Tuning a minibinder against a YwqK family antitoxin

A methionine on a helix of the target sits in a crowded part of this site, approached from several sides by the starting binder. The target is a YwqK family toxin-antitoxin system antitoxin from Morganella morganii, possibly a single domain of it, and the binder is a 64-residue, two-helix protein. All structures and binding effects here are computed, and none is measured.

Target sequence: MSSGPEISLKNFQSMEGTELQVPPVPAGTKDGEYLRHYNDGTIRFKSRVKNGCYDRYIYAYYGGGRPQMTMPLKNCKVNGVVKNYLQNGNLKSEITVRDGRLYGPFKYYHDSASNGVYIQGTMENGAFTGTVKQFDTAGKLVSEGKVTNGRMQILK

Starting binder: MSELELLLTRARFFMIYGDALAYEDLESGGDVTDAERERRERRLERRFARFLRRVLREERRRRR

In silico complex, binder last:
């Protein structure tokens, strides 16, 4: 299996239409529940296999059992709200994906005691659209932009 | 590039490629230490830095 994603110059200018990658299922893996564990026996990766791809979900965990990522799947592609977590259990991000591509609302959260929203906005087919907002750790709006035709107009 | 545009450029990059950090645990063949996880994160950050430099270079060229 290859390590990490390759970042191609073709995707350099836009990333629009770029699919989120799902790792391949190891050859010979049977349909059904799929589990990988850390050496201490706690779950590292949990999914299901159907027809050679991961099905319904991927759950990844840090050592010690706390969630690292939850990723809904449909038709072998990311589809739904992907959640990523910090090791302390706090939510890091919520990203909406449709048919493998960024689509819908997204939020990133401060890595701070408040754990409030850091930035939020909306995507359509991998491109920012509508209003994007940035907040400080106190929840105060500190920046705002509007994206129209792929260009951002700073409002605040 | 405004500060907000930079933050969004970074966010989109990591929305697409950041999940690789979770997948790399599967490829290591053993338990991932905090130091190894940090190294993997730094590697992805370096990839983003290279990507951003190309974006900024391209923007300057197009605006001349």

Each step makes one or more replacements in the reference, the best design so far, and is compared with it.

What does D25G + D31A + R62M do to the starting design? Binder D25 hydrogen-bonds through its backbone to target R44, D31 engages target Y38 and N39, and R62 has no regular partner. Predicted binding diminishes sharply, and no reliable complex emerges. Glycine may loosen the end of the first helix while alanine weakens the loop's hold, but the causes cannot be separated.

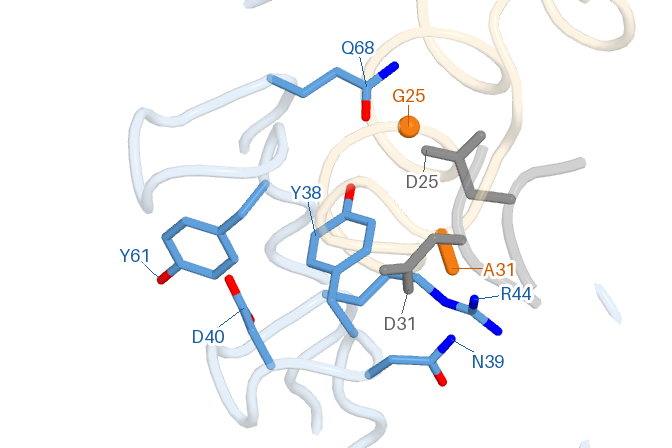
D31A and D25G overlaid on the earlier pose near target Y38, N39 and R44, with old side chains gray, new ones orange and target residues blue. The close-ups each come from a single predicted structure, whose polar contacts are dashed; some don't hold up in repeat predictions, and the text doesn't count them.

How does F51T fare? Binder F51 reaches from the second helix to target F12 and M15. The replacement is predicted to be very harmful, leaving the binder's placement uncertain. Threonine is probably too small and polar to cover this greasy patch, and it also suits helices poorly.

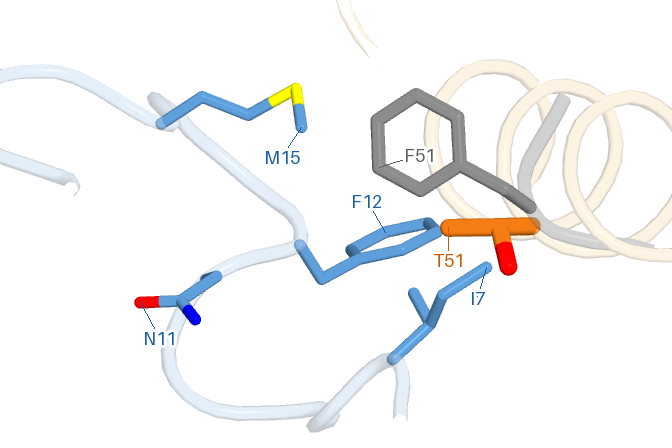
F51T overlaid on the earlier pose beside target F12 and M15.

What follows from R12V + Y17A + G30W? Binder R12 lies against target M15, M123 and F128 and hydrogen-bonds to the backbone of G126. Binder Y17 touches target M15, and the G30 backbone bonds to target R44. The modelled interaction gets much weaker, with no dependable pose. Valine cannot supply a side-chain hydrogen bond, alanine offers less surface and tryptophan may strain the loop, so each is a suspect.

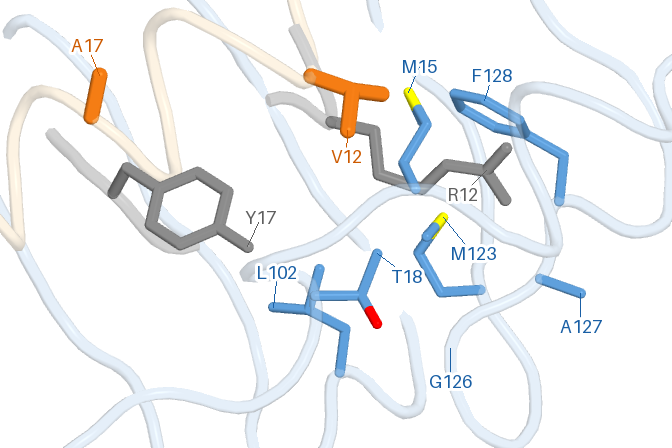
R12V and Y17A with target M15, M123, G126 and F128.

Does I16L matter? Binder I16, in the first helix, rests on target M15, T18 and L102. The swap is predicted to be harmless but brings no clear gain, so the reference stays. Leucine keeps those neighbors and adds target L20, while binder D25 loses its bond to target R44. Either isomer seems to fill this hydrophobic spot.

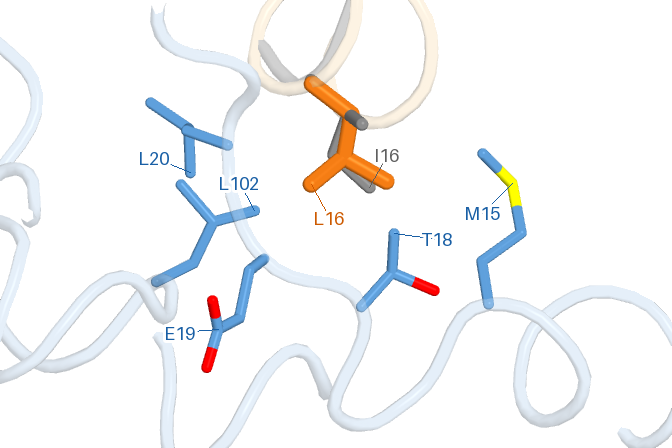
I16L among target M15, T18, L20 and L102.

What about D25E + L26I + D34E? Binder D25 has its backbone bond to target R44, L26 leans on target R36 and F45, and D34 grazes target Q87. Predicted binding is essentially unchanged, and the set is not kept. The binder shifts: I26 retains target F45, E25 only brushes target R44 and Q68, and E34 has no lasting contact. Gains and losses elsewhere plausibly cancel.

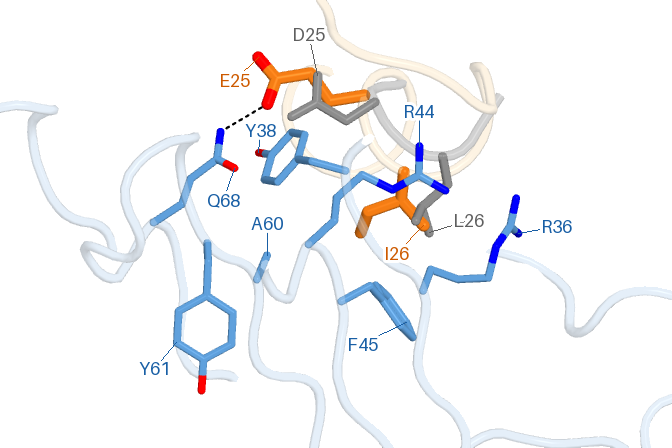
L26I and D25E near target R36, R44, F45 and Q68.

Where does S2I lead? Binder S2, just ahead of the first helix, only skims target I154. The replacement is predicted to diminish binding greatly, and no trustworthy arrangement is found. So faint a contact does not explain this. Serine often caps the start of a helix, a role isoleucine cannot fill.

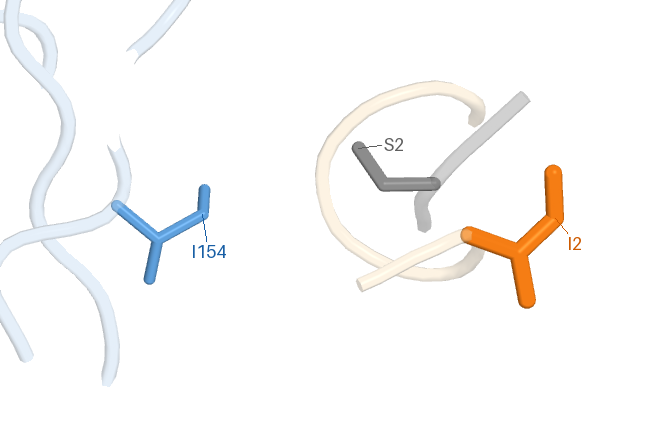
S2I beside target I154.

How does the complex respond to Y17W + R54V? Binder Y17 touches target M15, while R54 in the second helix has no consistent partner. The modelled interaction gets weaker. The pose moves, with W17 meeting target P5, I7 and F12, and V54 meeting target L9. Binder D19 loses target M69 and binder A22 loses target Q68, so the new contacts may come at the expense of the first helix's seating.

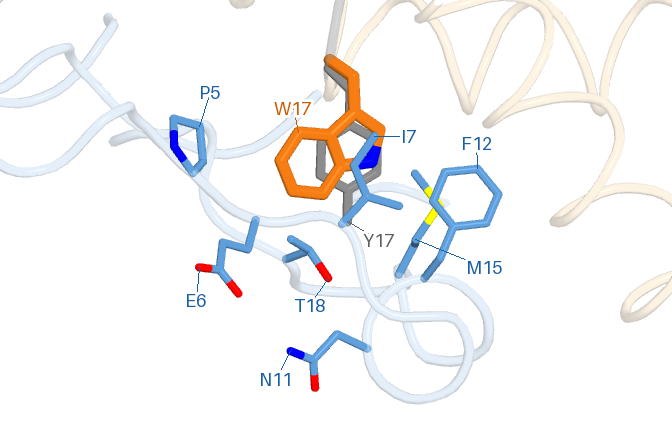
Y17W with target P5, I7, F12 and M15.

What comes of L21F + G30I + E58S? Binder L21 grazes target Q68, the G30 backbone bonds to target R44, and E58 makes no regular contact. The combination is predicted to be harmful. F21 finds target Q21, but I30 merely brushes R44 and S58 stays unengaged. Binder L4 and D19 also lose packing. The turn may need glycine's flexibility, though that replacement is not tested alone.

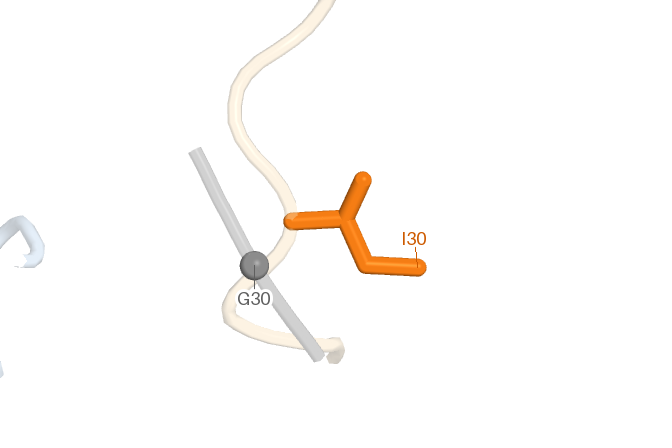
G30I, with no target residue close enough to draw.

What is the effect of M15E + E27D + R47Y? The binder's own M15 sits among target I95, L102, F106 and Y108, whereas binder E27 and R47 have no stable partners. Predicted binding falls steeply, and the complex cannot be placed with confidence. The likeliest cause is a carboxylate in a hydrophobic pocket, where it would give up water with little in return.

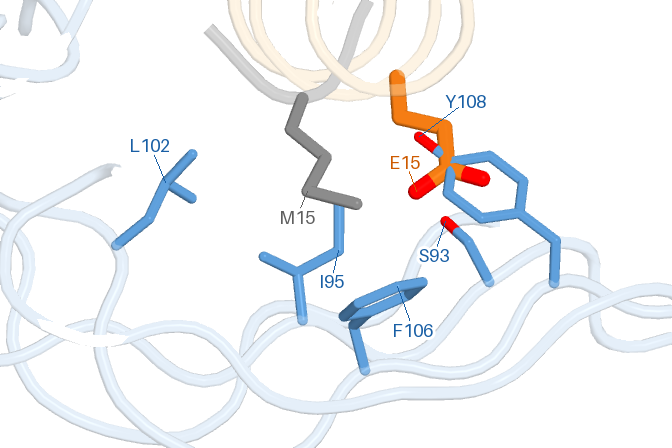
Binder M15E overlaid on the earlier pose among target I95, L102, F106 and Y108.

How about E5K + D19Y + L26F? Binder E5 skims target M152, D19 lies against target M69 and M71, and L26 meets target R36 and F45. These replacements are predicted to be severely harmful, with no well-defined pose. The aromatic rings may overcrowd the interface, and the charge reversal could also contribute.

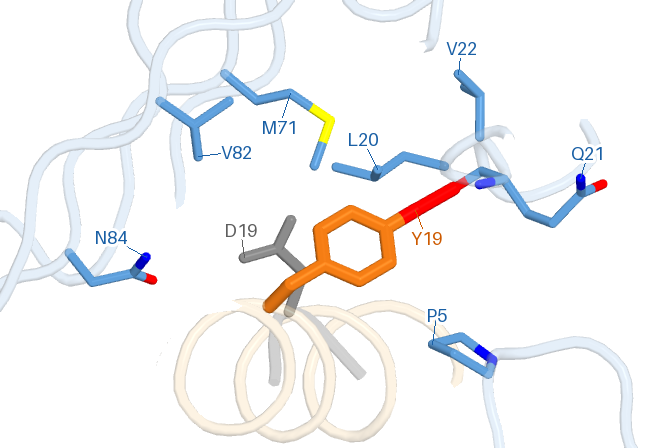
D19Y near target L20, M71, V82 and N84.

What happens with L4F + I16L? Binder L4, early in the first helix, contacts target E144, M152 and I154, and I16 touches target M15, T18 and L102. The pair is predicted to boost binding and becomes the reference. F4 spreads over target V132, S143, E144 and I154, while L16 keeps isoleucine's neighbors. Binder M15 gains target M123. Since I16L alone was neutral, the benefit probably comes from the broad ring covering the target's strands.

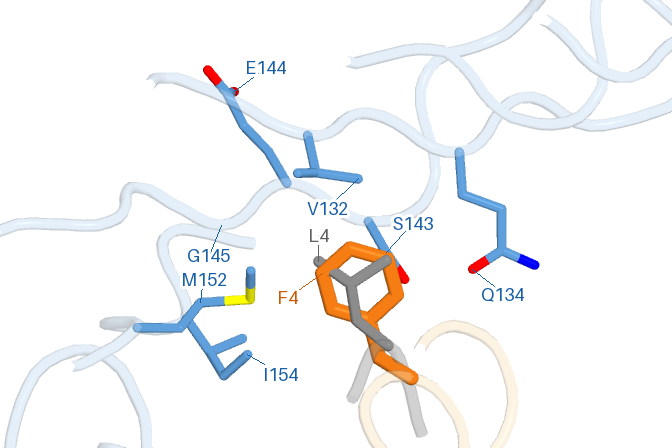
L4F against target V132, S143, E144 and I154.

How does L26G + G29W compare? In this reference, binder L26 packs against target P23 and F45 and bonds through its backbone to R36, while G29 grazes target N39. The modelled interaction weakens. G26 holds nothing steadily, W29 only skims target R44, and packing is lost at binder F4, A22 and Y23. Bulk in the loop apparently cannot replace a seated hydrophobic side chain.

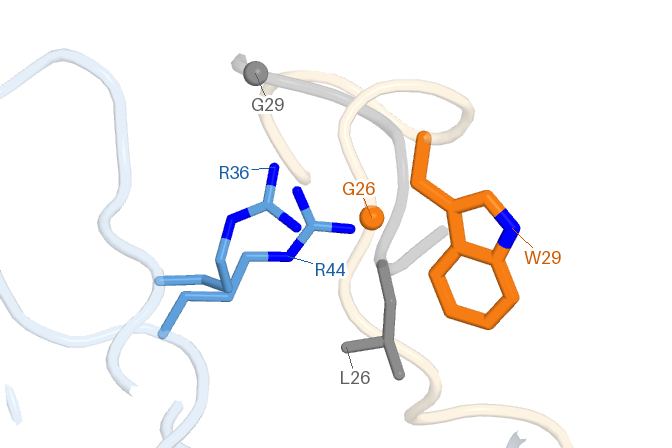
G29W and L26G near target R36 and R44, with the old binder overlaid on the new pose.

What should we expect of M15Y + A22L + E59Y? Binder M15 fills the pocket of target I95, L102, F106, Y108 and M123, A22 sits against target Q68 and M69, and E59 brushes target N11. A large loss of binding is predicted, with no reliable placement. Rigid tyrosine may not fit where methionine bends, and leucine may crowd alanine's space, but neither is isolated.

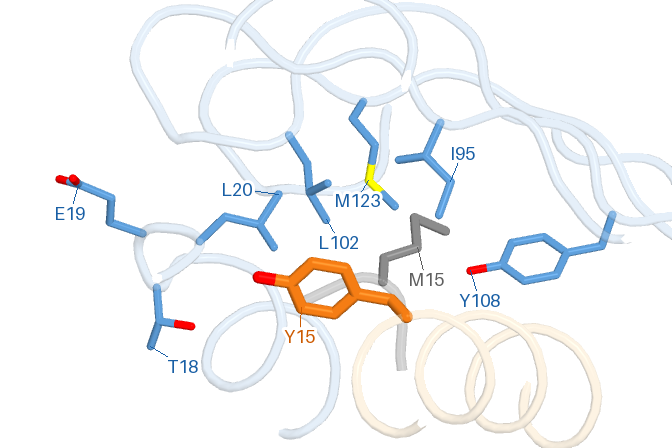
Binder M15Y near target I95, L102, Y108 and M123.

What does R12H change? Binder R12 now packs against target F12, M15, M123 and F128 and hydrogen-bonds to the backbones of N11, F12 and G126. The replacement is predicted to be helpful and is carried forward. Histidine keeps the packing and the G126 bond, and binder E5 gains a bond to target N11. A compact, mostly neutral ring probably suits these hydrophobic surroundings better than a long cation, while still donating a hydrogen bond.

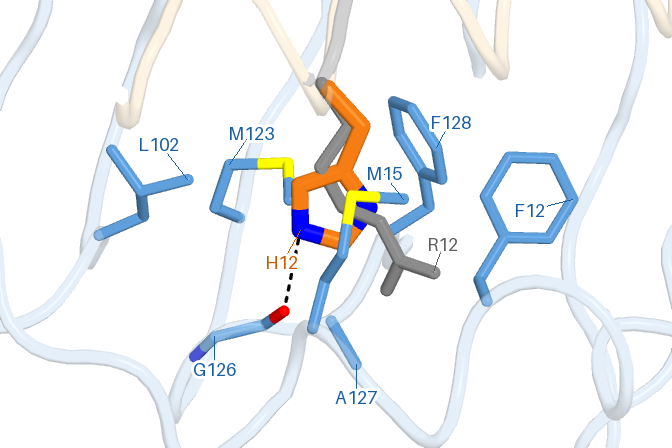
R12H with target F12, M15, M123, G126 and F128.

What results from T9V + Y23F + L26I? Binder T9 grazes target F12 and M15. Binder Y23 lies on target P23, M69 and M71 and bonds to the backbone of Q21, while L26 engages target R36 and F45. The modelled interaction gets stronger, making this the reference. V9 settles against target F12, F23 gives up the hydrogen bond but adds target I58, and I26 keeps leucine's contacts. Binder R37 and E59 gain bonds to target Y38 and N11, respectively. Shedding hydroxyls beside nonpolar surfaces may help, though the credit belongs to the set.

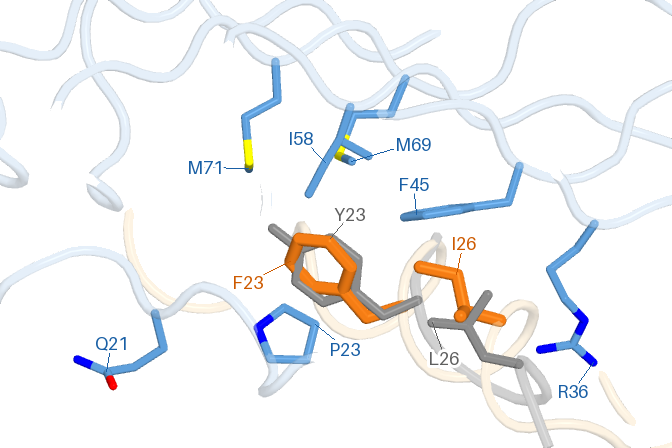
Y23F and L26I among target P23, F45, I58, M69 and M71.

How does D25E + E59A turn out? Binder D25 bonds through its backbone to target R44, and E59 packs against and hydrogen-bonds to target N11. The pair is predicted to diminish binding. E25 preserves the backbone bond, but A59 loses N11, and binder E5 lets go of target N11 and F12. Because D25E appeared earlier in a neutral set, disruption around N11 is the more plausible cause.

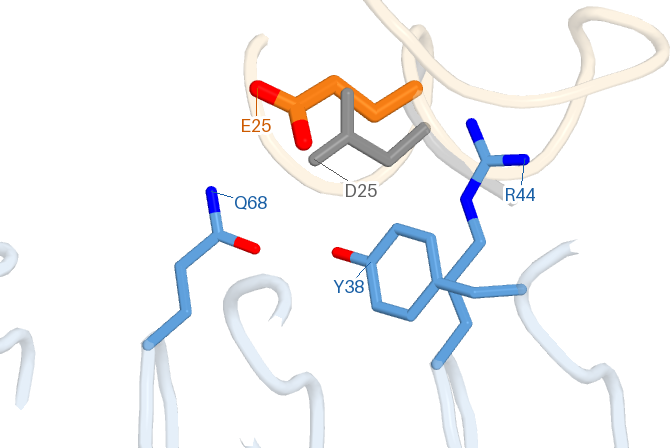
D25E near target Y38, R44 and Q68.

What does F51T do in the present reference? Here binder F51 rests on target M15. The replacement is predicted to be harmful, though less drastically than before. T51 makes no lasting contact, binder E5 loses target F12, and binder R37 loses its bond to target Y38. Both tests suggest that the ring helps seat the second helix.

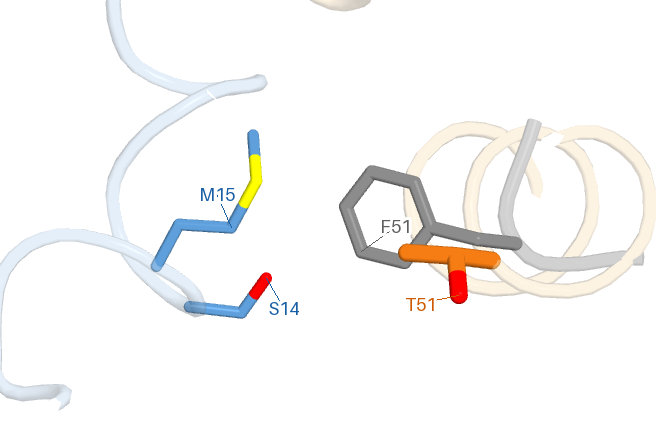
F51T beside target S14 and M15.

What follows from E5W + L8M + H12I? Binder E5 touches target I7 and F12 and bonds to N11, and L8 contacts target F12, F128 and M152. Binder H12 has its hydrophobic neighbors and its bond to target G126. Predicted binding drops heavily, leaving no credible pose. Losing the polar anchors at positions 5 and 12 is a reasonable explanation, but L8M cannot be cleared.

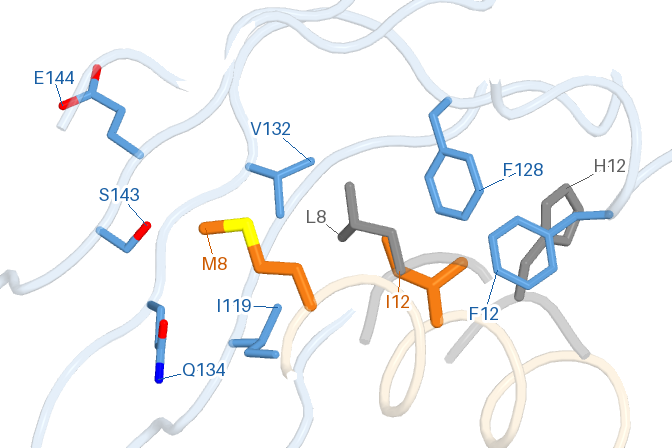
H12I and L8M near target F12, F128 and V132.

The best design carries L4F + T9V + R12H + I16L + Y23F + L26I. Its modelled interface is confident, and its predicted binding is far stronger than that of the start.

Final binder: MSEFELLLVRAHFFMLYGDALAFEDIESGGDVTDAERERRERRLERRFARFLRRVLREERRRRR

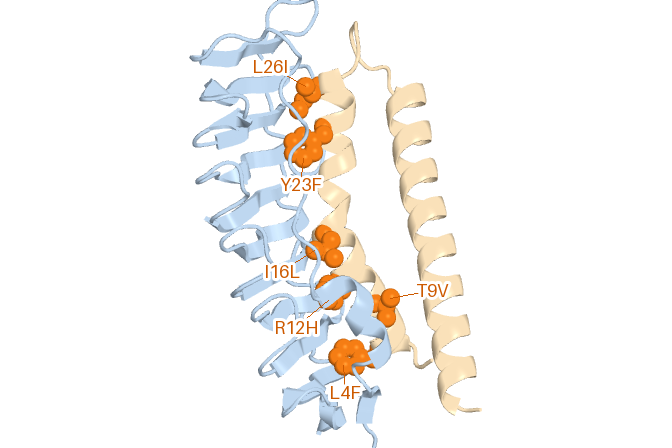
The whole final complex, with the target pale blue, the binder pale orange and side chains that differ from the start as orange spheres.

For this target, the predictions favor a first helix with a fitted hydrophobic face. That means phenylalanine at binder position 4 over target S143, E144 and I154, leucine at 8 and valine at 9 by target F12, and flexible methionine at 15 in the pocket around target I95, L102, F106 and Y108. Leucine or isoleucine serves at 16 and 26, and phenylalanine at 23 meets target I58, M69 and M71. On the second helix, F51 covers target M15.

They also favor well-placed polar groups: binder H12 bonding to the target G126 backbone, binder E5 and E59 at target N11, and a loop with G30 and D31 against target R44, Y38 and N39. The clearest replacements to avoid are threonine at 51 and isoleucine at 2. On weaker evidence from combined replacements, the predictions also disfavor charge or a bulky ring at 15, purely aliphatic residues at 12, extra bulk at 19, 22, 29 or 30, and stripping the side chain from 26.